The target is methylated-DNA-(protein)-cysteine S-methyltransferase, a DNA repair protein, from Candidatus Koribacter versatilis. The binder is a nanobody, numbered sequentially along its chain.

Target sequence, possibly a single domain: MRYATHVPKTDKNLFKEFLAQIRRIPRGKVATYGDVAYAAGYPGYARQVAWALHGGGGSVPWQRVVGSEGKILLTGEHGFEQRMRLQGEGVSFIGLRVDMKTHHFSFFGKKKPAKKKSAAKKR

Starting nanobody: QVQLQESGGGLVQPGGSLRLSCAASGSILSTYNVGWYRQAPGKQRELVAAIYTDGAANYADSVKGRFTISRDNAKNTVYLQMNSLKPEDTAVYYCTARVPGSKRSYWGQGTQVTVSS

A model of the two together, with the target as the first chain:
Amino acid sequence: MRYATHVPKTDKNLFKEFLAQIRRIPRGKVATYGDVAYAAGYPGYARQVAWALHGGGGSVPWQRVVGSEGKILLTGEHGFEQRMRLQGEGVSFIGLRVDMKTHHFSFFGKKKPAKKKSAAKKR
Amino acid sequence: QVQLQESGGGLVQPGGSLRLSCAASGSILSTYNVGWYRQAPGKQRELVAAIYTDGAANYADSVKGRFTISRDNAKNTVYLQMNSLKPEDTAVYYCTARVPGSKRSYWGQGTQVTVSS
Repeated sequence: MRYATHVPKTDKNLFKEFLAQIRRIPRGKVATYGDVAYAAGYPGYARQVAWALHGGGGSVPWQRVVGSEGKILLTGEHGFEQRMRLQGEGVSFIGLRVDMKTHHFSFFGKKKPAKKKSAAKKR
Repeated sequence: QVQLQESGGGLVQPGGSLRLSCAASGSILSTYNVGWYRQAPGKQRELVAAIYTDGAANYADSVKGRFTISRDNAKNTVYLQMNSLKPEDTAVYYCTARVPGSKRSYWGQGTQVTVSS
């Protein structure tokens, strides 16, 4: 059970919330899987964000979701496509990583979201 | 615009090596992201390696540690060094080039690699 008494929703509802946060990432910016999970109110659910993208990510800017420190986690053709799309948005790279100093999107400006104590805080 | 010509394919024994070349004319290849794809009969085309404009490279899991992509800007050429070849590597290999962010890809005609004893 997760530490924050937060009761996980069903996979379908959870994935909808993750995809909704991903839609908020503007062109030319990126966020991590963990950032998306945290913004949705489910800290620690980074893997579930990846699952949501795998299952239904075609309708959202999936290319804007990257691993920790800007790593492209997708391999082969999908990783190649992700980088090509990001470069087309003006995203710069340092080696195989997104330049996170320049392109990291903060869902909350300089403030971090409060941990959910209820389901009332959603985006 | 850019024309791509692959070479270096052929028949090789398992465990052998080949070096594929993708020579470009009509444009400066260093301004392109360049990929090597392969397609075996009856299978979908798959990316095996890519080299980006900044020199970073990425590989399919099936070829990591065995294949190396590199760029020689003076010769306007990208290479694929293929070591420890396996029968599963048998395919037509295609070079492709795309300007970052563009949807238009340019392709070579392909070069056959056959790994068989």

The site on the target is a helical face bearing Glu77, Phe80, Glu81, Arg83, Met84, Gln87 and Gly88, bordered by loop residues including Gly76, Gly95 and Leu96. All structures and outcomes here are model predictions, and none comes from experiment. Replacements are made in the nanobody, and each design is compared with the reference, the best design so far, initially the starting sequence.

Isoleucine in place of Tyr52 (CDR2), with lysine in place of Gly101 (CDR3), gives a far poorer predicted binder. Tyr52 lies against the target's Phe80, Arg83 and Leu96, whereas Gly101 only grazes Met84 and Gly88. The variant cannot be placed reliably. Losing the broad ring is a plausible cause, but the replacements are not separated.

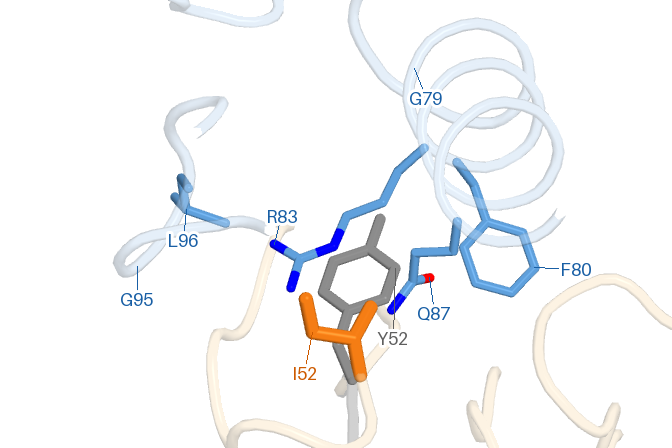
Isoleucine in place of Tyr52, overlaid on the reference pose near target Phe80, Arg83 and Leu96, with the old side chain gray, the new one orange and target residues blue. Only one of the repeated predictions is pictured each time, with dashes for its possible hydrogen bonds; the discussion ignores those that don't recur across predictions.

With phenylalanine in place of Asn33 (CDR1), the nanobody is predicted to bind much more weakly. Asn33 rests on the target's Phe80 and Met84 and hydrogen-bonds to Gln87. No dependable pose emerges for the variant, whose ring cannot make that bond and may be too bulky.

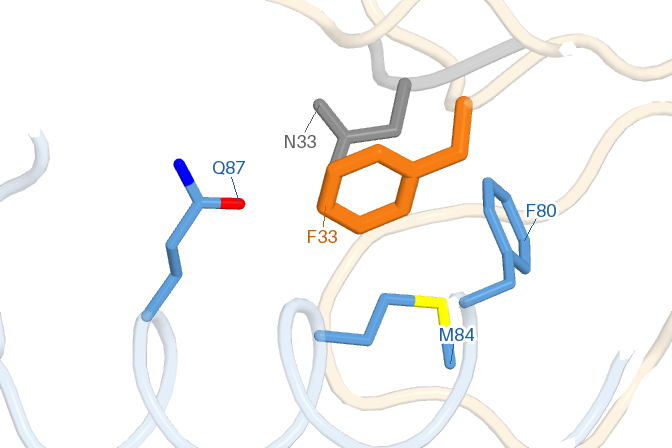
Phenylalanine in place of Asn33, with target Phe80, Met84 and Gln87.

Isoleucine in place of Thr31 (CDR1) and threonine in place of Val99 (CDR3) are together predicted to be advantageous. Val99 only brushes the target's Met84, and neither new residue touches the target consistently, so their contacts do not explain the gain. This design becomes the reference.

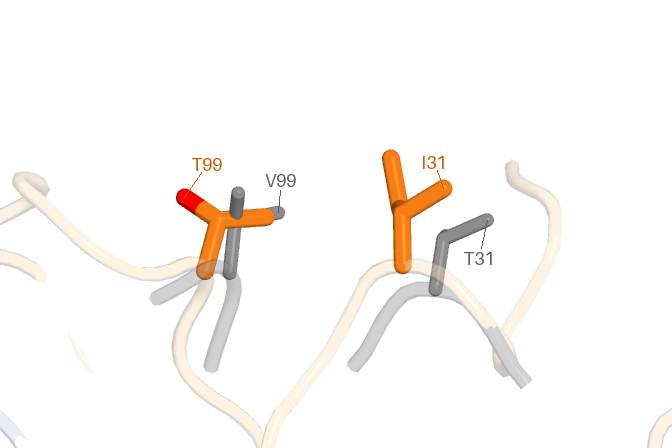
Isoleucine in place of Thr31 and threonine in place of Val99, with no target residue near enough to show.

A design with arginine in place of Gly101 is expected to be a weaker binder. The arginine lies against the target's Gly88 and hydrogen-bonds to its backbone, but a salt bridge between framework Arg45 and the target's Glu77 disappears. The local gain may come at the cost of fit elsewhere, and glycine stays.

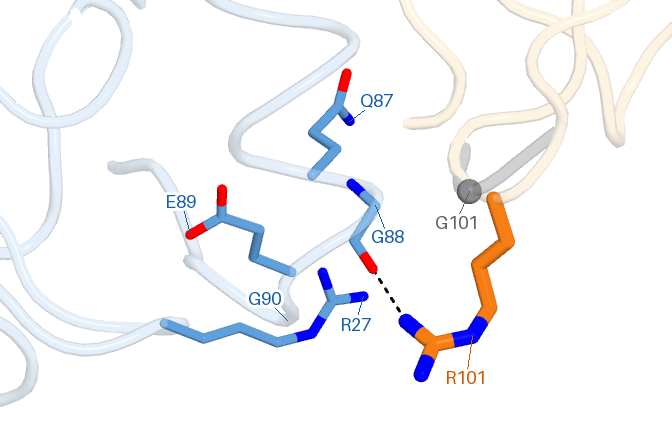
Arginine in place of Gly101, with target Arg27, Gln87, Gly88 and Glu89.

Histidine in place of Pro100 (CDR3) is predicted to be damaging. Both residues contact the target's Gln87, but with histidine, Asn33 leaves the target's Phe80 and the Arg45 salt bridge is lost. The larger side chain may shift how the nanobody sits.

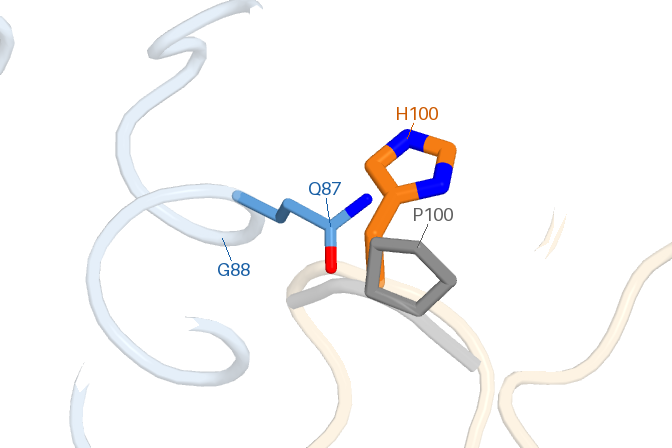
Histidine in place of Pro100, with target Gln87 and Gly88.

Aspartate in place of Asn58 (CDR2) yields a better predicted binder. A glancing contact with the target's Leu96 becomes firmer packing, which may account for the gain, although the new charge has no evident partner. Asp58 is carried into the reference.

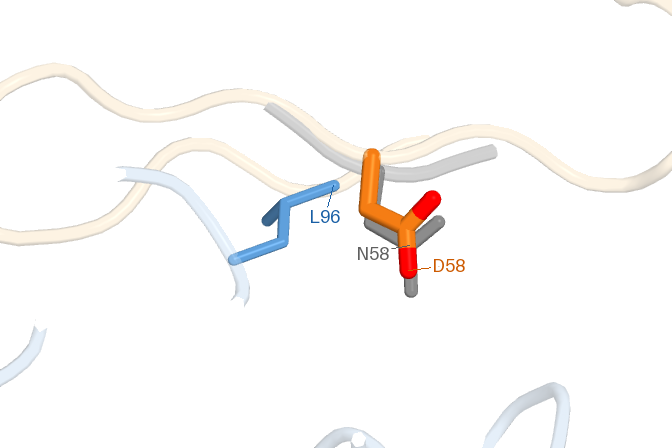
Aspartate in place of Asn58, with target Leu96.

With glutamine in place of Asp54 (CDR2), the design is expected to be a much weaker binder. The salt bridge to the target's Arg83 gives way to a hydrogen bond with the same residue. Since the partner remains within reach, the negative charge appears to be what matters.

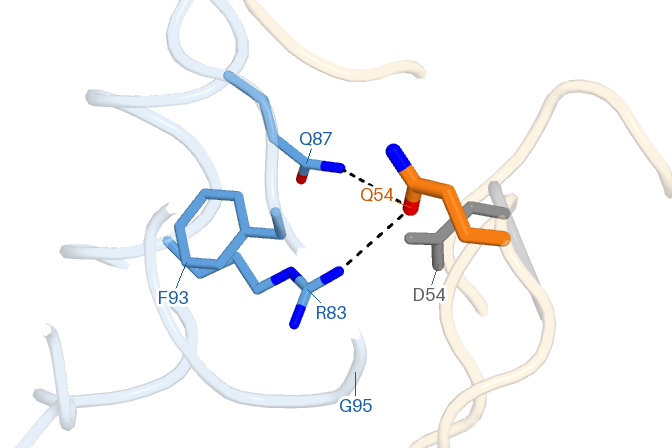
Glutamine in place of Asp54, with target Arg83, Gln87, Phe93 and Gly95.

Histidine in place of Asn33 is predicted to be severely damaging. The model finds no trustworthy arrangement to succeed asparagine's contacts with the target's Phe80, Met84 and Gln87. Histidine can form hydrogen bonds yet fares like phenylalanine, suggesting that a ring does not fit here.

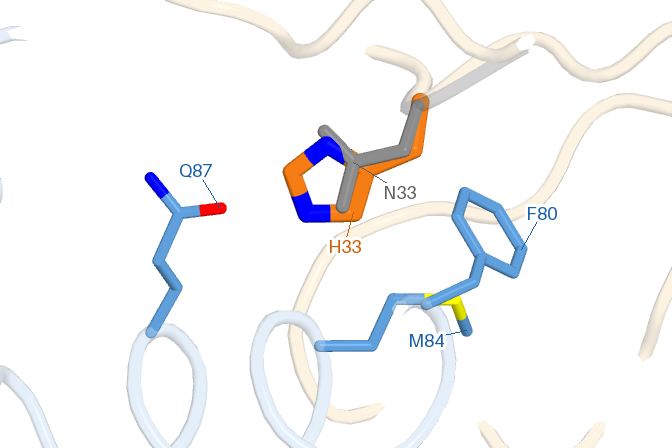
Histidine in place of Asn33, with target Phe80, Met84 and Gln87.

Tyrosine in place of Val34 (CDR1), combined with lysine in place of Tyr52, gives a far poorer predicted binder. Val34 scarcely meets the target's Phe80, and the variant's position is uncertain. Lysine would bring positive charge near the target's Arg83, and a bulky residue at 34 could disturb the nanobody's core. Either may be responsible.

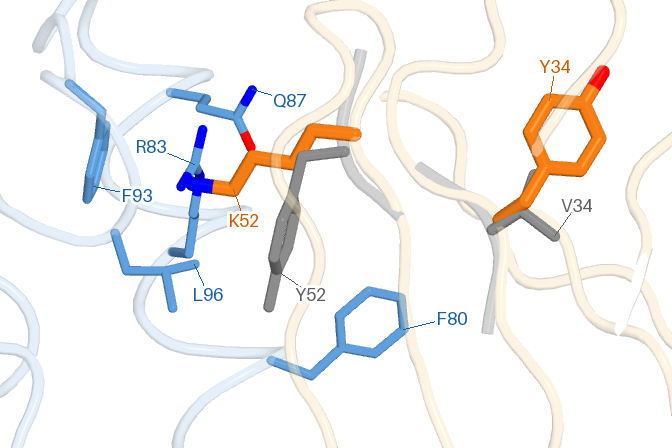
Lysine in place of Tyr52 and tyrosine in place of Val34, overlaid on the reference pose near target Phe80, Arg83 and Leu96.

A design with serine in place of Asn33 and glutamate in place of Gly101 is predicted to bind more weakly. Serine still contacts the target's Phe80 and Met84 but lacks the bond to Gln87. Gly101 by now shares a backbone hydrogen bond with the target's Met84, whereas glutamate makes no lasting contact. Tyr52 gains contact with Met84, but the nanobody's Thr53 loses its own bond to Gln87. The lost hydrogen bonds probably contribute, though neither replacement can be singled out.

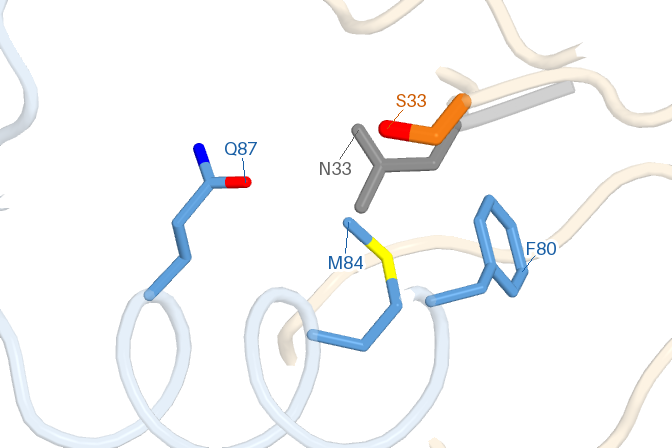
Serine in place of Asn33, with target Phe80, Met84 and Gln87.

Aspartate in place of Arg98 (CDR3) is expected to make a much weaker binder. Arg98 forms a salt bridge with the target's Glu81 and lies along Met84. The variant has no reliable pose, consistent with a short acidic side chain forfeiting that packing and repelling Glu81.

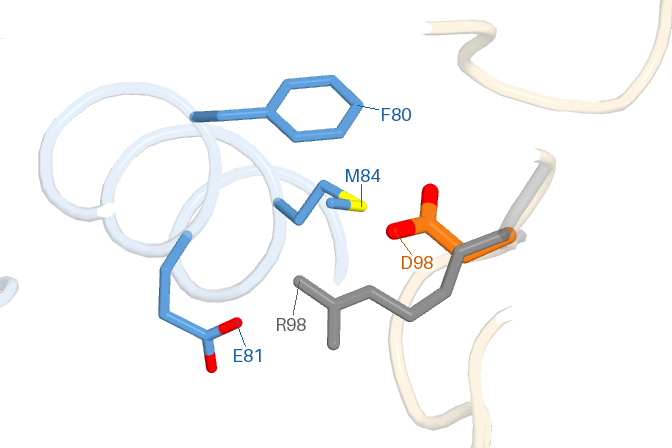
Aspartate in place of Arg98, overlaid on the reference pose near target Phe80, Glu81 and Met84.

Alanine in place of Pro100 is predicted to be tolerated, leaving the design about level with the reference. Alanine keeps the contact with the target's Gln87, although Thr53 loses its bond to that residue. Given the histidine result, compactness seems more important than the proline ring. The reference retains proline.

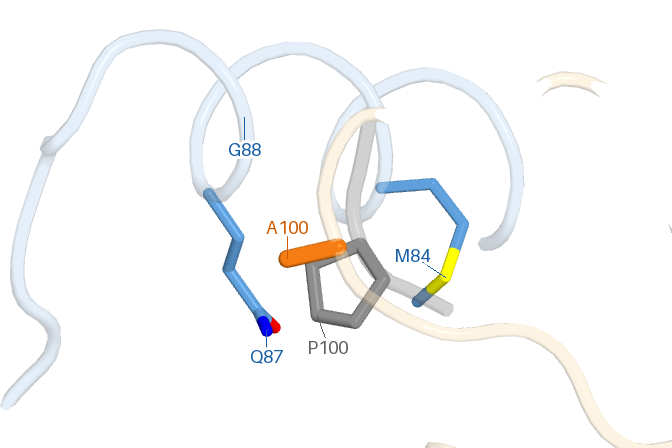
Alanine in place of Pro100, with target Met84, Gln87 and Gly88.

Phenylalanine in place of Tyr52, with serine in place of Thr53 (CDR2), is predicted to be highly damaging. The ring still meets the target's Phe80 and Arg83 but no longer Leu96, and serine only skims Gln87, without threonine's hydrogen bond. Framework Leu47 also parts from the target's Gly76. Since the alanine design loses the Thr53 bond without evident cost, that loss alone seems insufficient, but the replacements are not tested separately.

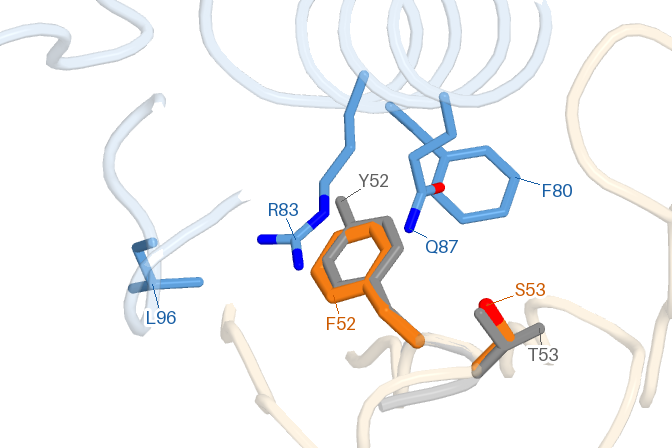
Phenylalanine in place of Tyr52 and serine in place of Thr53, with target Phe80, Arg83, Gln87 and Leu96.

With proline in place of Ala50 (CDR2), the nanobody is predicted to bind more tightly. Both residues sit against the target's Phe80. Proline may offer that ring more nonpolar surface or stiffen the nearby backbone, although the unchanged contact partner establishes neither. This design is the new reference.

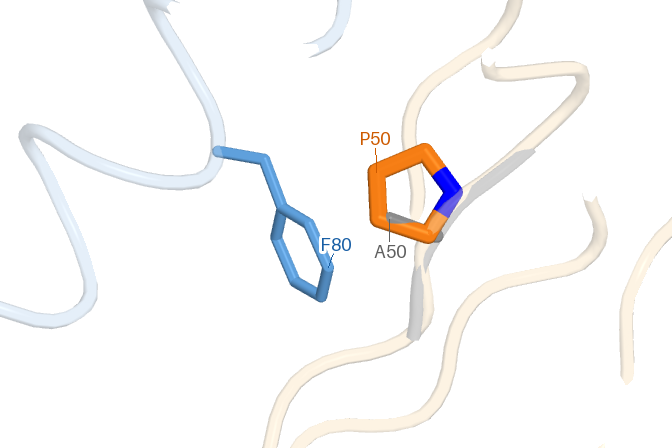
Proline in place of Ala50, with target Phe80.

Tyrosine in place of Arg98 produces a poorer predicted binder. The ring contacts the target's Phe80 and Met84, but the salt bridge to Glu81 is gone. Asn33 also leaves Met84, Leu47 leaves Gly76, and the nanobody's Lys103 approaches the like-charged target Arg85. Aromatic packing apparently cannot make up for the charge pair, and arginine stays.

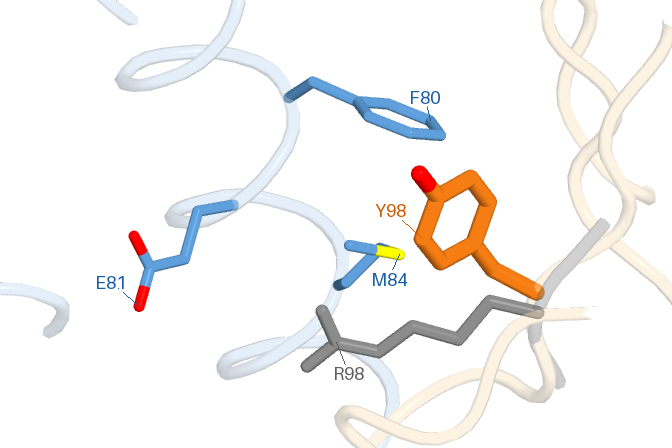
Tyrosine in place of Arg98, with target Phe80, Glu81 and Met84.

Phenylalanine in place of Leu29 (CDR1) leaves predicted binding essentially unchanged. Neither side chain makes persistent contact with the target, which probably explains the indifference. The replacement is not kept.

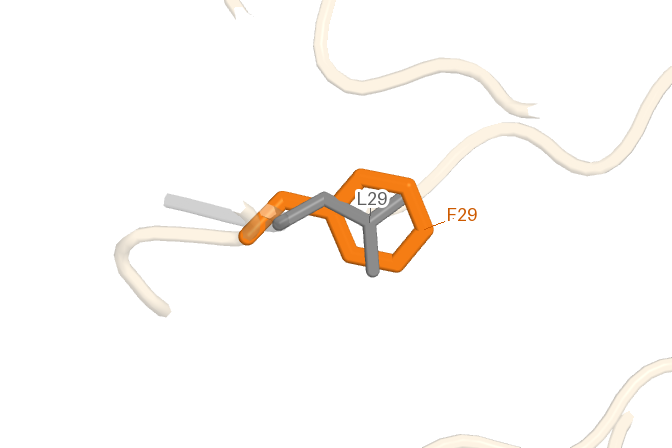
Phenylalanine in place of Leu29, with no target residue near enough to show.

The best design carries Ile31, Pro50, Asp58 and Thr99. It is a far better predicted binder than the starting nanobody, and its interface is modelled with confidence.

Final nanobody: QVQLQESGGGLVQPGGSLRLSCAASGSILSIYNVGWYRQAPGKQRELVAPIYTDGAADYADSVKGRFTISRDNAKNTVYLQMNSLKPEDTAVYYCTARTPGSKRSYWGQGTQVTVSS

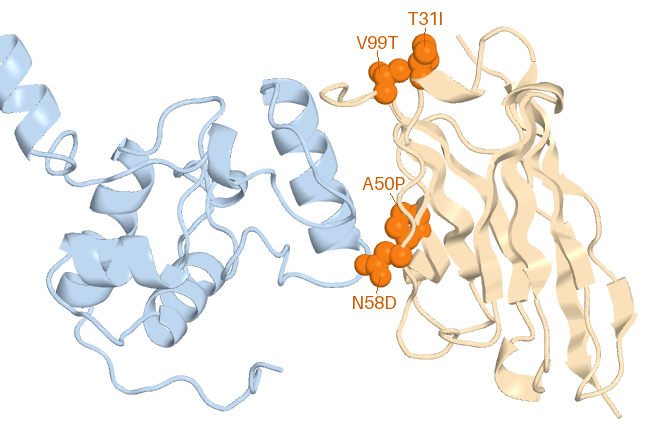
The final complex, with the target pale blue, the nanobody pale orange and side chains that differ from the start as orange spheres.

Against this target, the predictions favor close packing around Phe80 and Met84, flanked by complementary charges. On the nanobody, position 54 calls for an acidic side chain facing the target's Arg83, and position 98 for arginine facing Glu81. Asparagine suits position 33, combining modest size with a hydrogen bond to Gln87. Proline is preferred at 50, against Phe80, and aspartate at 58, against Leu96. Tyr52 and Thr53 are best retained, although neither is replaced alone. Framework Tyr37, Arg45 and Leu47, all untested, cover the end of the site around the target's Gly76 and Glu77.

The predictions also favor a compact residue at 100, glycine at 101, and Ile31 with Thr99 as a pair. They disfavor rings at 33, histidine at 100, long charged side chains at 101, and giving up the salt bridge at 54 or 98, even for a new hydrogen bond or extra packing.